Q: The target is a DUF3106 domain-containing protein from unclassified Chloroflexota, possibly just one domain of it.

Target sequence: MPTERRPLDSVLSTQVGKSEDEAVAWWKLRMEQIANIPSPTARAGALVPEWRELATLPEASRVALTRARILAVEQLTAEQRDRVFEARAIGAKQVPQAAADESTFIRDKVAPTLPAPLQQRVRDMVDRT

Starting antibody Fv, with heavy (HC) and light (LC) chains each numbered sequentially: VH: EVQLVESGGGLVQPGKSLKLSCEASGFTFGYFTMHWVRQAPGRGLESVAYISPTGIITKYADAVKGRFTVSRDNAKNLLFLQMNILKSEDTAMYYCARYPYKNPYWGQGTMVTVSS VL: DIQMTQSPSSLPASLGDRVTINCQASQDIGFYLNWYQQKPGKAPKLLIYYAASLKDGVPSRFSGSGSGRDSSFTISSLESEDIGSYYCQQRKSSPVTFGPGTKLEIK

A model of the two together, with the target as the first chain:
């Protein structure tokens, strides 16, 4: 079996201070890898640690990296995006408090920083999950 | 700082081949989809080819399909365009480009002239 | 492939004019549209991304609007350094494609 990449906290720390374009490109690769995992439960297992790891960062870094992830997910194919969102929904059922905390952070701190058309789409999506 | 430097252009006869190179620095090359774009003298910009970060996915403009091949060497930070069966309509400045979310970067270009 | 058109193809204008360039896509591209400025002999320079977001360092007289199939680019008051060619670019789907360009000239 191919070796899975280390959980995001070590990889996430290497993205702190990187340009937005680097962070978006890195997240796009990460989200593509996750979308290619066949099992929805295994995809959720890859996503859930990210919520806890992002929450350990200073707010400015957490905003920057969460914003970059949202922008990267927008660049996925529709099929890839559906797989990521399915996995997010599974993860939210597994760890509902962590998911709620992430949703609140996105709504209050991240969404206002996004391009205007994306702000409402992101709020709607976060409210659904 | 981001740099893209194209090379390998020149004057060639129709039906011949050229291989263009693009050397990248100042960013993590393997994170990015890379593009070849051309511009014929006095004409607009035309996308020629792109290649995904891992090199697995490639796409070509209809005008060059079957004749051009894009490739990359992520260990050496190099992007390539193999151009076969060149035609006079392939005469153009060829740019290597990176199109991230916010800050695209273009090389200076390398000129390819296809003439008898 | 998504085809892009632009109008007008050539735009003579006077300093201080409000200038508008239109771009149309053959398919819905949402907000995945960029605007570039190109000076002769130079690589294109990004001005607007995601249809309406101004790139850092670009003067506020430049703006973009629109979504779906129809987008526009506006210079609120033309300055001499704004002369050049302008291209829209869709990045909704690969291959990324450009409009044919608009040449902006002093009248």
């Amino acid at each position: 079996m191919p070796t899975e990449r280390r959980p995001l906290d070590s990889v996430l720390s290497t993205q702190v201070g990187k340009s937005e374009d680097e962070a978006v490109a890195w997240w796009k690769l990460r989200m593509e890898q996750i979308a290619n995992i066949p099992s929805p439960t295994a995809r959720a297992g890859a996503l859930v640690p990210e919520w806890r790891e992002l929450a350990t960062l200073p707010e400015a870094s957490r905003v920057a990296l969460t914003r970059a992830r949202i922008l990267a997910v927008e660049q996925l194919t529709a099929e890839q995006r559906d797989r990521v969102f399915e996995a997010r929904a599974i993860g939210a059922k597994q760890v509902p408090q962590a998911a709620a905390d992430e949703s609140t952070f996105i709504r209050d701190k991240v969404a206002p920083t996004l391009p205007a058309p994306l702000q409402q789409r992101v709020r709607d999506m976060v409210d659904r999950t | 700082e981001v740099q893209l430097v194209e090379s390998g252009g020149g004057l060639v006869q129709p039906g011949k081949s050229l291989k263009l190179s693009c050397e990248a620095s100042g960013f993590t090359f393997g994170y990015f989809t890379m593009h070849w774009v051309r511009q014929a003298p006095g004409r607009g910009l035309e996308s020629v080819a792109y290649i995904s970060p891992t090199g697995i996915i490639t796409k070509y403009a209809d005008a060059v399909k079957g004749r051009f091949t894009v490739s990359r060497d992520n260990a050496k930070n190099l992007l390539f365009l193999q151009m076969n069966i060149l035609k006079s309509e392939d005469t153009a400045m060829y740019y290597c480009a990176r199109y991230p979310y916010k800050n695209p970067y273009w090389g200076q270009g390398t000129m390819v002239t296809v003439s008898s | 492939d998504i085809q892009m058109t632009q109008s007008p193809s050539s735009l003579p204008a006077s300093l201080g004019d409000r200038v508008t360039i239109n771009c149309q896509a053959s398919q819905d591209i949402g907000f995945y549209l960029n605007w570039y400025q190109q000076k002769p002999g130079k690589a294109p320079k990004l001005l607007i991304y995601y249809a309406a977001s101004l790139k850092d360092g670009v003067p506020s007289r430049f703006s973009g609007s629109g979504s779906g199939r129809d987008s526009s680019f506006t210079i609120s008051s033309l300055e001499s350094e704004d002369i050049g060619s302008y291209y829209c670019q869709q990045r909704k789907s690969s291959p990324v494609t450009f409009g044919p360009g608009t040449k902006l000239e002093i009248k």

A: All structures and binding effects here are computer predictions, not laboratory measurements.

Q: What does LC S53->T do?

A: By the model, this mutant is far less likely to bind than the start. The serine, in CDR-L2, only grazes target P115, and with threonine no reliable pose emerges. So light a contact does not explain the drop.

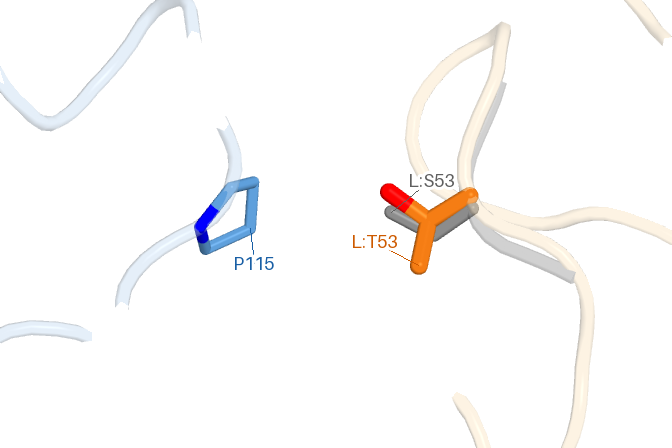
LC S53->T near target P115, overlaid on the earlier pose, with the old side chain gray, the new one orange and the target blue. Throughout, dashed lines are the polar contacts of just the one model drawn; only those that persist from model to model count as bonds in the text.

Q: And HC P53->I?

A: The model makes binding far less likely. The CDR-H2 proline rests against target L29, whereas the isoleucine mutant cannot be placed with confidence. Both are hydrophobic, so proline's compact ring or its hold on the loop may be what matters.

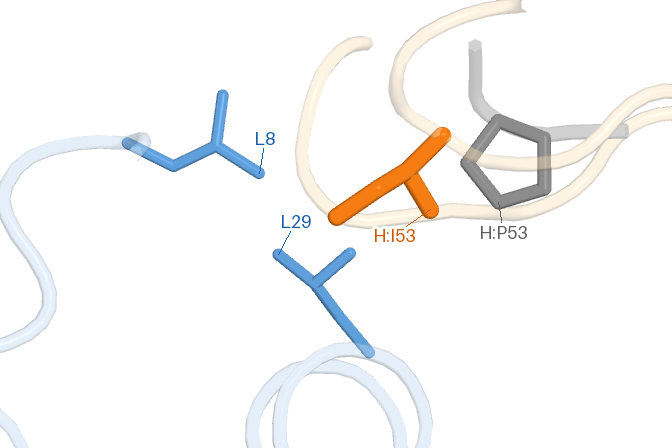
HC P53->I with target L8 and L29.

Q: What about HC P100->V, in CDR-H3?

A: It too is far less likely to bind, by the model. Proline lies against target D21, and valine leaves the pose uncertain. Valine offers that carboxylate no polar partner to offset any change in loop shape.

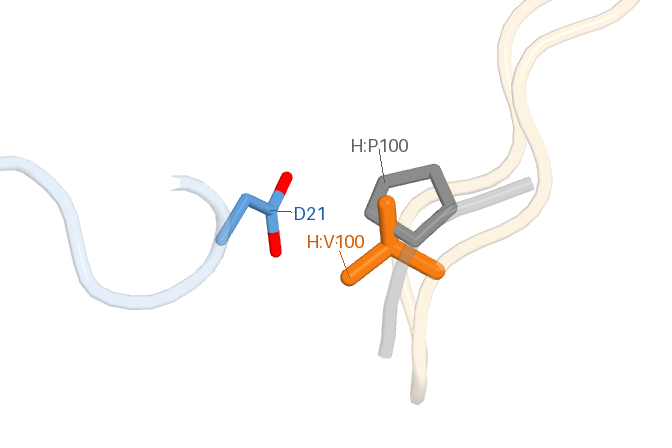
HC P100->V with target D21.

Q: How does HC G30->Q + HC Y101->Q fare?

A: Predicted binding becomes far less likely, with no dependable pose. HC G30 only brushed target L29, but HC Y101 lay against target E20, V24 and L71 and made a backbone hydrogen bond to D21. Losing the ring is a plausible cause, though the substitutions cannot be separated.

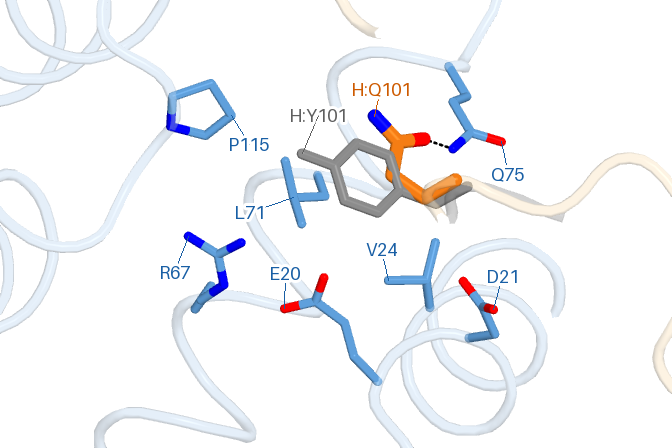
HC Y101->Q with target residues including E20, D21, V24 and L71.

Q: What happens with HC T33->E + HC P100->T?

A: This mutant is more likely to bind, by the model, and becomes the running best. In CDR-H1, HC T33 had no consistent contact, while glutamate forms a salt bridge with target K28. HC T100 stays against target D21 and adds a hydrogen bond, which a hydroxyl can supply and proline or valine cannot.

The surrounding loop adjusts. HC Y101, K102 and N103 lose their backbone hydrogen bonds to target D21, HC Y101 gains hydrogen bonds to target E20 and R67, and HC K102 sits near the like-charged R67. Both substitutions carry forward, and neither can take sole credit.

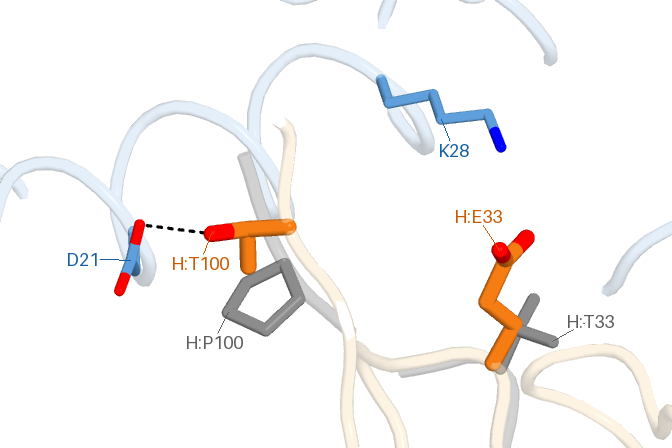
HC T33->E + HC P100->T with target K28 and D21.

Q: What does LC G30->D do on that background?

A: The model rates it more likely to bind, so it joins the running best. The CDR-L1 glycine made no lasting contact, and aspartate forms a salt bridge with target R121. Supplying an opposite charge to that arginine probably accounts for the gain.

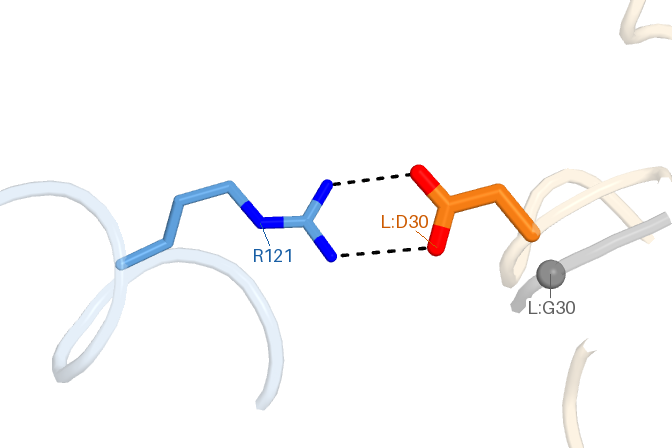
LC G30->D with target R121.

Q: And HC N103->G?

A: Binding is less likely than for the running best, by the model. The CDR-H3 asparagine touched and hydrogen-bonded to target D21. Glycine does neither, and the bond from HC T100 to that aspartate also goes. New contacts, from HC Y101 to target V24 and Q75 and from LC Y50 to target P117, apparently do not compensate.

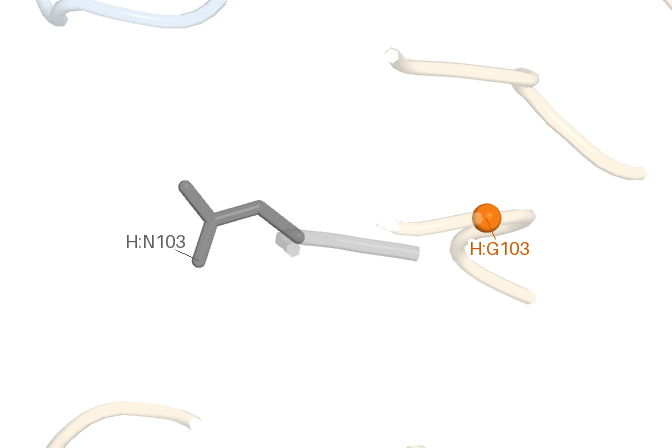
HC N103->G, with the earlier binder overlaid on the new pose and no target residue near enough to draw.

Q: What about HC I57->T?

A: In the model it is about as likely to bind, and the running best stands. Neither side chain at this CDR-H2 position keeps contact with the target, which fits the lack of effect.

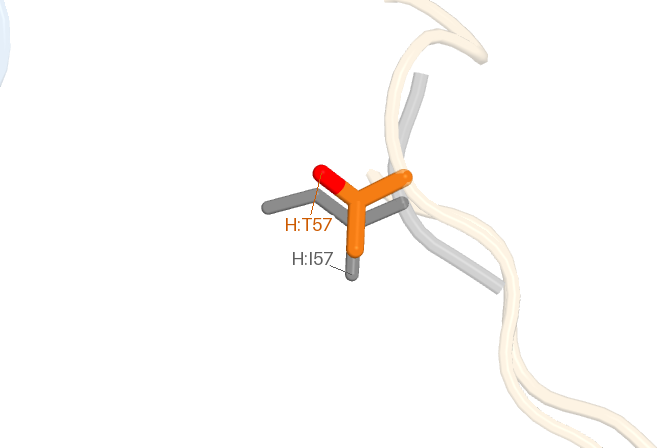
HC I57->T, with no target residue near enough to draw.

Q: How does HC E33->F come out?

A: Far less likely to bind, by the model. The salt bridge to target K28 gives way to a glancing touch, and LC Y32 loses its hydrogen bond to the backbone of target E74. HC K102 gains a salt bridge with target E20, but the result suggests that a negative charge suits K28 much better than a bulky ring.

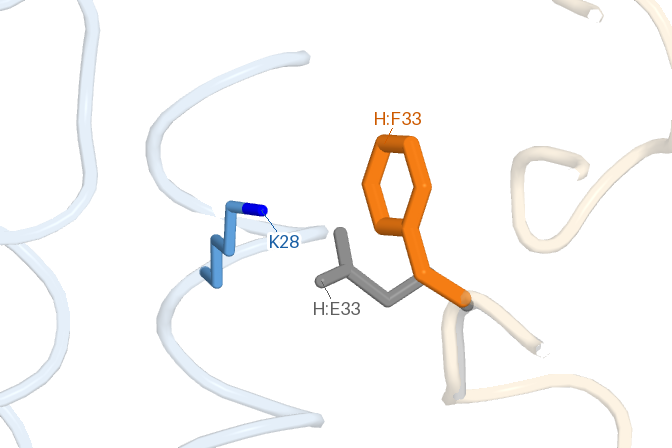
HC E33->F with target K28.

Q: What does LC S53->Y do?

A: The model finds it less likely to bind. Serine skimmed target P115, A116 and P117. Tyrosine presses against both prolines and hydrogen-bonds to the A116 backbone, while framework residue LC Y49 loses its contact with P115. The ring may be displacing a useful neighbor, so added contacts need not help.

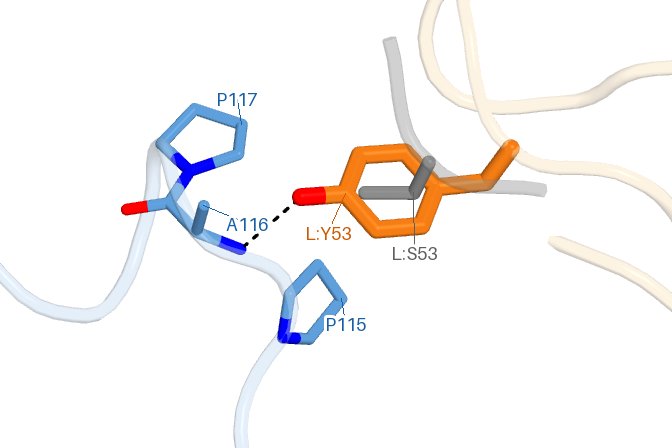
LC S53->Y with target P115, A116 and P117.

Q: And LC Y32->K + LC A52->S?

A: The predicted likelihood of binding is about unchanged, so neither is kept. The CDR-L1 tyrosine hydrogen-bonded to the side chain and backbone of target E74. Lysine keeps the backbone bond and forms a salt bridge with E74, but sits near positive target R81, while LC D30 ends up near negative E74. These attractions and repulsions may cancel. LC position 52 goes from no regular contact to grazing target P117.

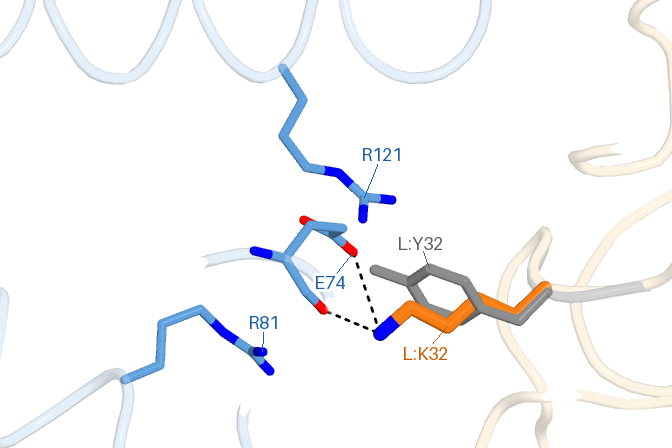
LC Y32->K with target E74, R81 and R121.

Q: What about HC F27->Y?

A: It is about as likely to bind as the running best, by the model, and is not retained. Both rings at this CDR-H1 position only brush target E22, and the hydroxyl adds no bond to the target.

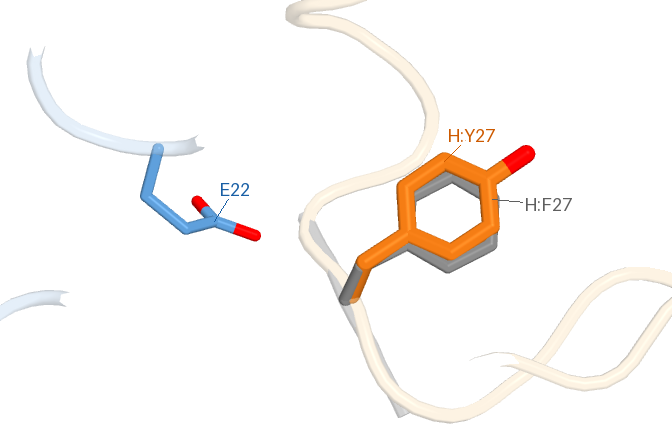
HC F27->Y with target E22.

Q: How does LC Y32->K + LC S53->T fare?

A: The model sees binding as about equally likely, leaving the running best in place. Lysine again pairs with target E74, with the same two like-charge encounters, and HC K102 gains a salt bridge to target E20. Threonine lightly touches target P115 and P117, much as serine did. Its heavy cost in the starting design therefore seems to depend on the surrounding sequence.

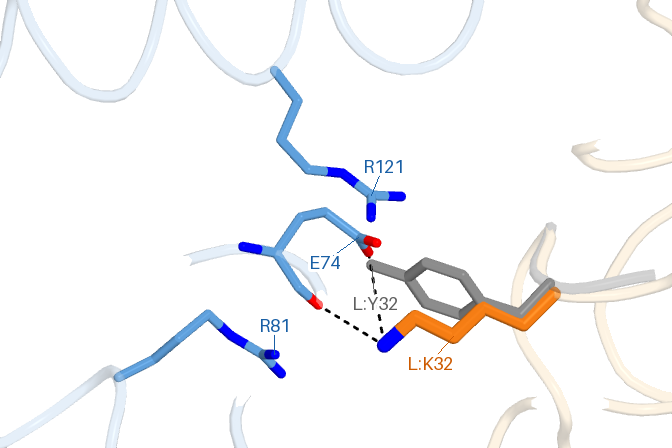
LC Y32->K with target E74, R81 and R121.

Q: What happens with HC F32->G?

A: Binding becomes far less likely in the model. The CDR-H1 phenylalanine covered target D21, E22 and A25, and glycine loses all of that. HC R98 also loses its salt bridge to target D21, and HC N103 no longer nestles against it, though HC Y105 gains a hydrogen bond there. The ring probably both fills this helical surface and supports the network around D21.

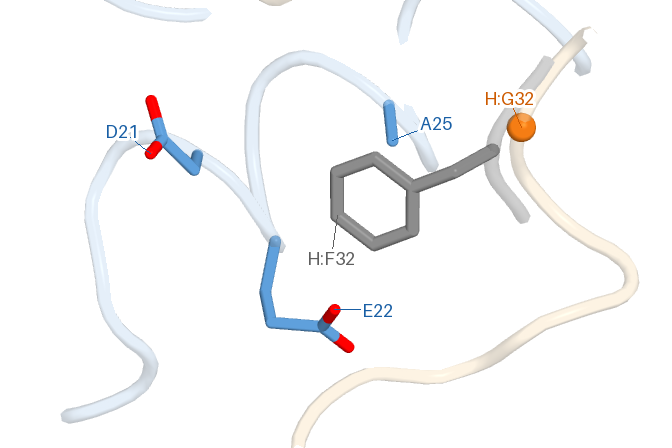
HC F32->G with target D21, E22 and A25.

Q: And HC T28->I + LC F31->L?

A: This pair is less likely to bind, by the model. In CDR-H1, isoleucine lies against target K18 and E22 and keeps the backbone hydrogen bond to E22, but lacks threonine's side-chain bond. In CDR-L1, phenylalanine spanned target P117, L118 and R121, whereas leucine reaches only P117. HC Y31 gains contact with target E22, yet either loss could outweigh that.

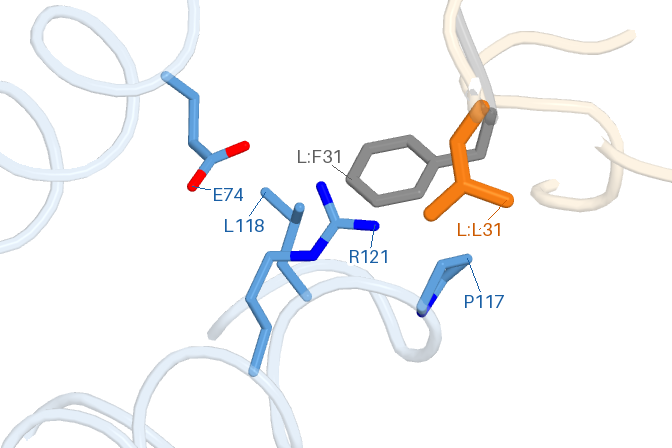
LC F31->L with target E74, P117, L118 and R121.

Q: What does HC N103->Q do?

A: By the model, it is far less likely to bind. Glutamine keeps the amide but loses the hydrogen bond to target D21, hardly reaching it, and a new salt bridge from HC K102 to target E20 does not rescue it. Since glycine also fared worse, the site seems to need an amide at asparagine's length.

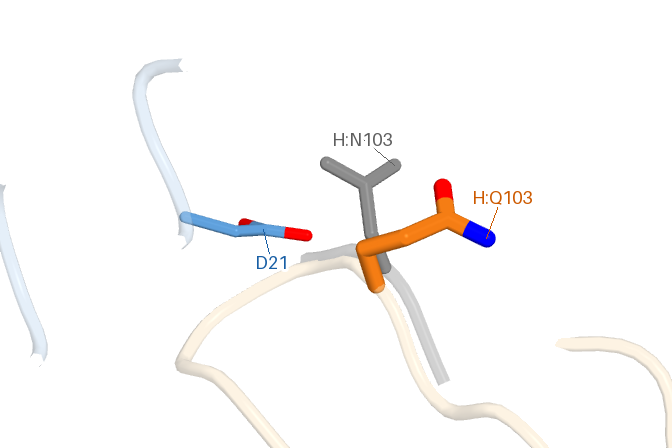
HC N103->Q with target D21.

Q: Which design is best overall?

A: The one carrying HC T33->E + HC P100->T + LC G30->D. By the model, it is far more likely to bind than the start, and its interface is confidently predicted.

Final sequence: VH: EVQLVESGGGLVQPGKSLKLSCEASGFTFGYFEMHWVRQAPGRGLESVAYISPTGIITKYADAVKGRFTVSRDNAKNLLFLQMNILKSEDTAMYYCARYTYKNPYWGQGTMVTVSS VL: DIQMTQSPSSLPASLGDRVTINCQASQDIDFYLNWYQQKPGKAPKLLIYYAASLKDGVPSRFSGSGSGRDSSFTISSLESEDIGSYYCQQRKSSPVTFGPGTKLEIK

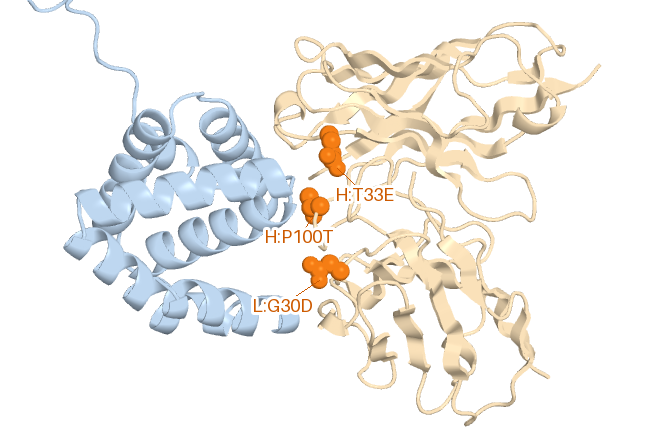
The final complex, with the target pale blue, the binder pale orange and side chains that differ from the start as orange spheres.

Q: What does this target want from a binder?

A: The predictions favor surrounding target D21 with a positive charge at HC R98 and short hydrogen-bonding side chains at HC T100 and N103, beside the ring of HC F32. They also favor acids facing the target's basic residues, with HC E33 at K28 and LC D30 at R121, and compact HC P53 against target L29.

HC Y101, HC T28 and LC F31 look worth keeping, though each was changed only as part of a pair. Target E74 accepts tyrosine or lysine at LC 32, and HC 27 and 57 tolerate the changes tried.

The predictions argue against removing the HC F32 ring, shortening or lengthening HC N103, using isoleucine at HC 53 or valine at HC 100, and placing a bulky ring at HC 33 or LC 53.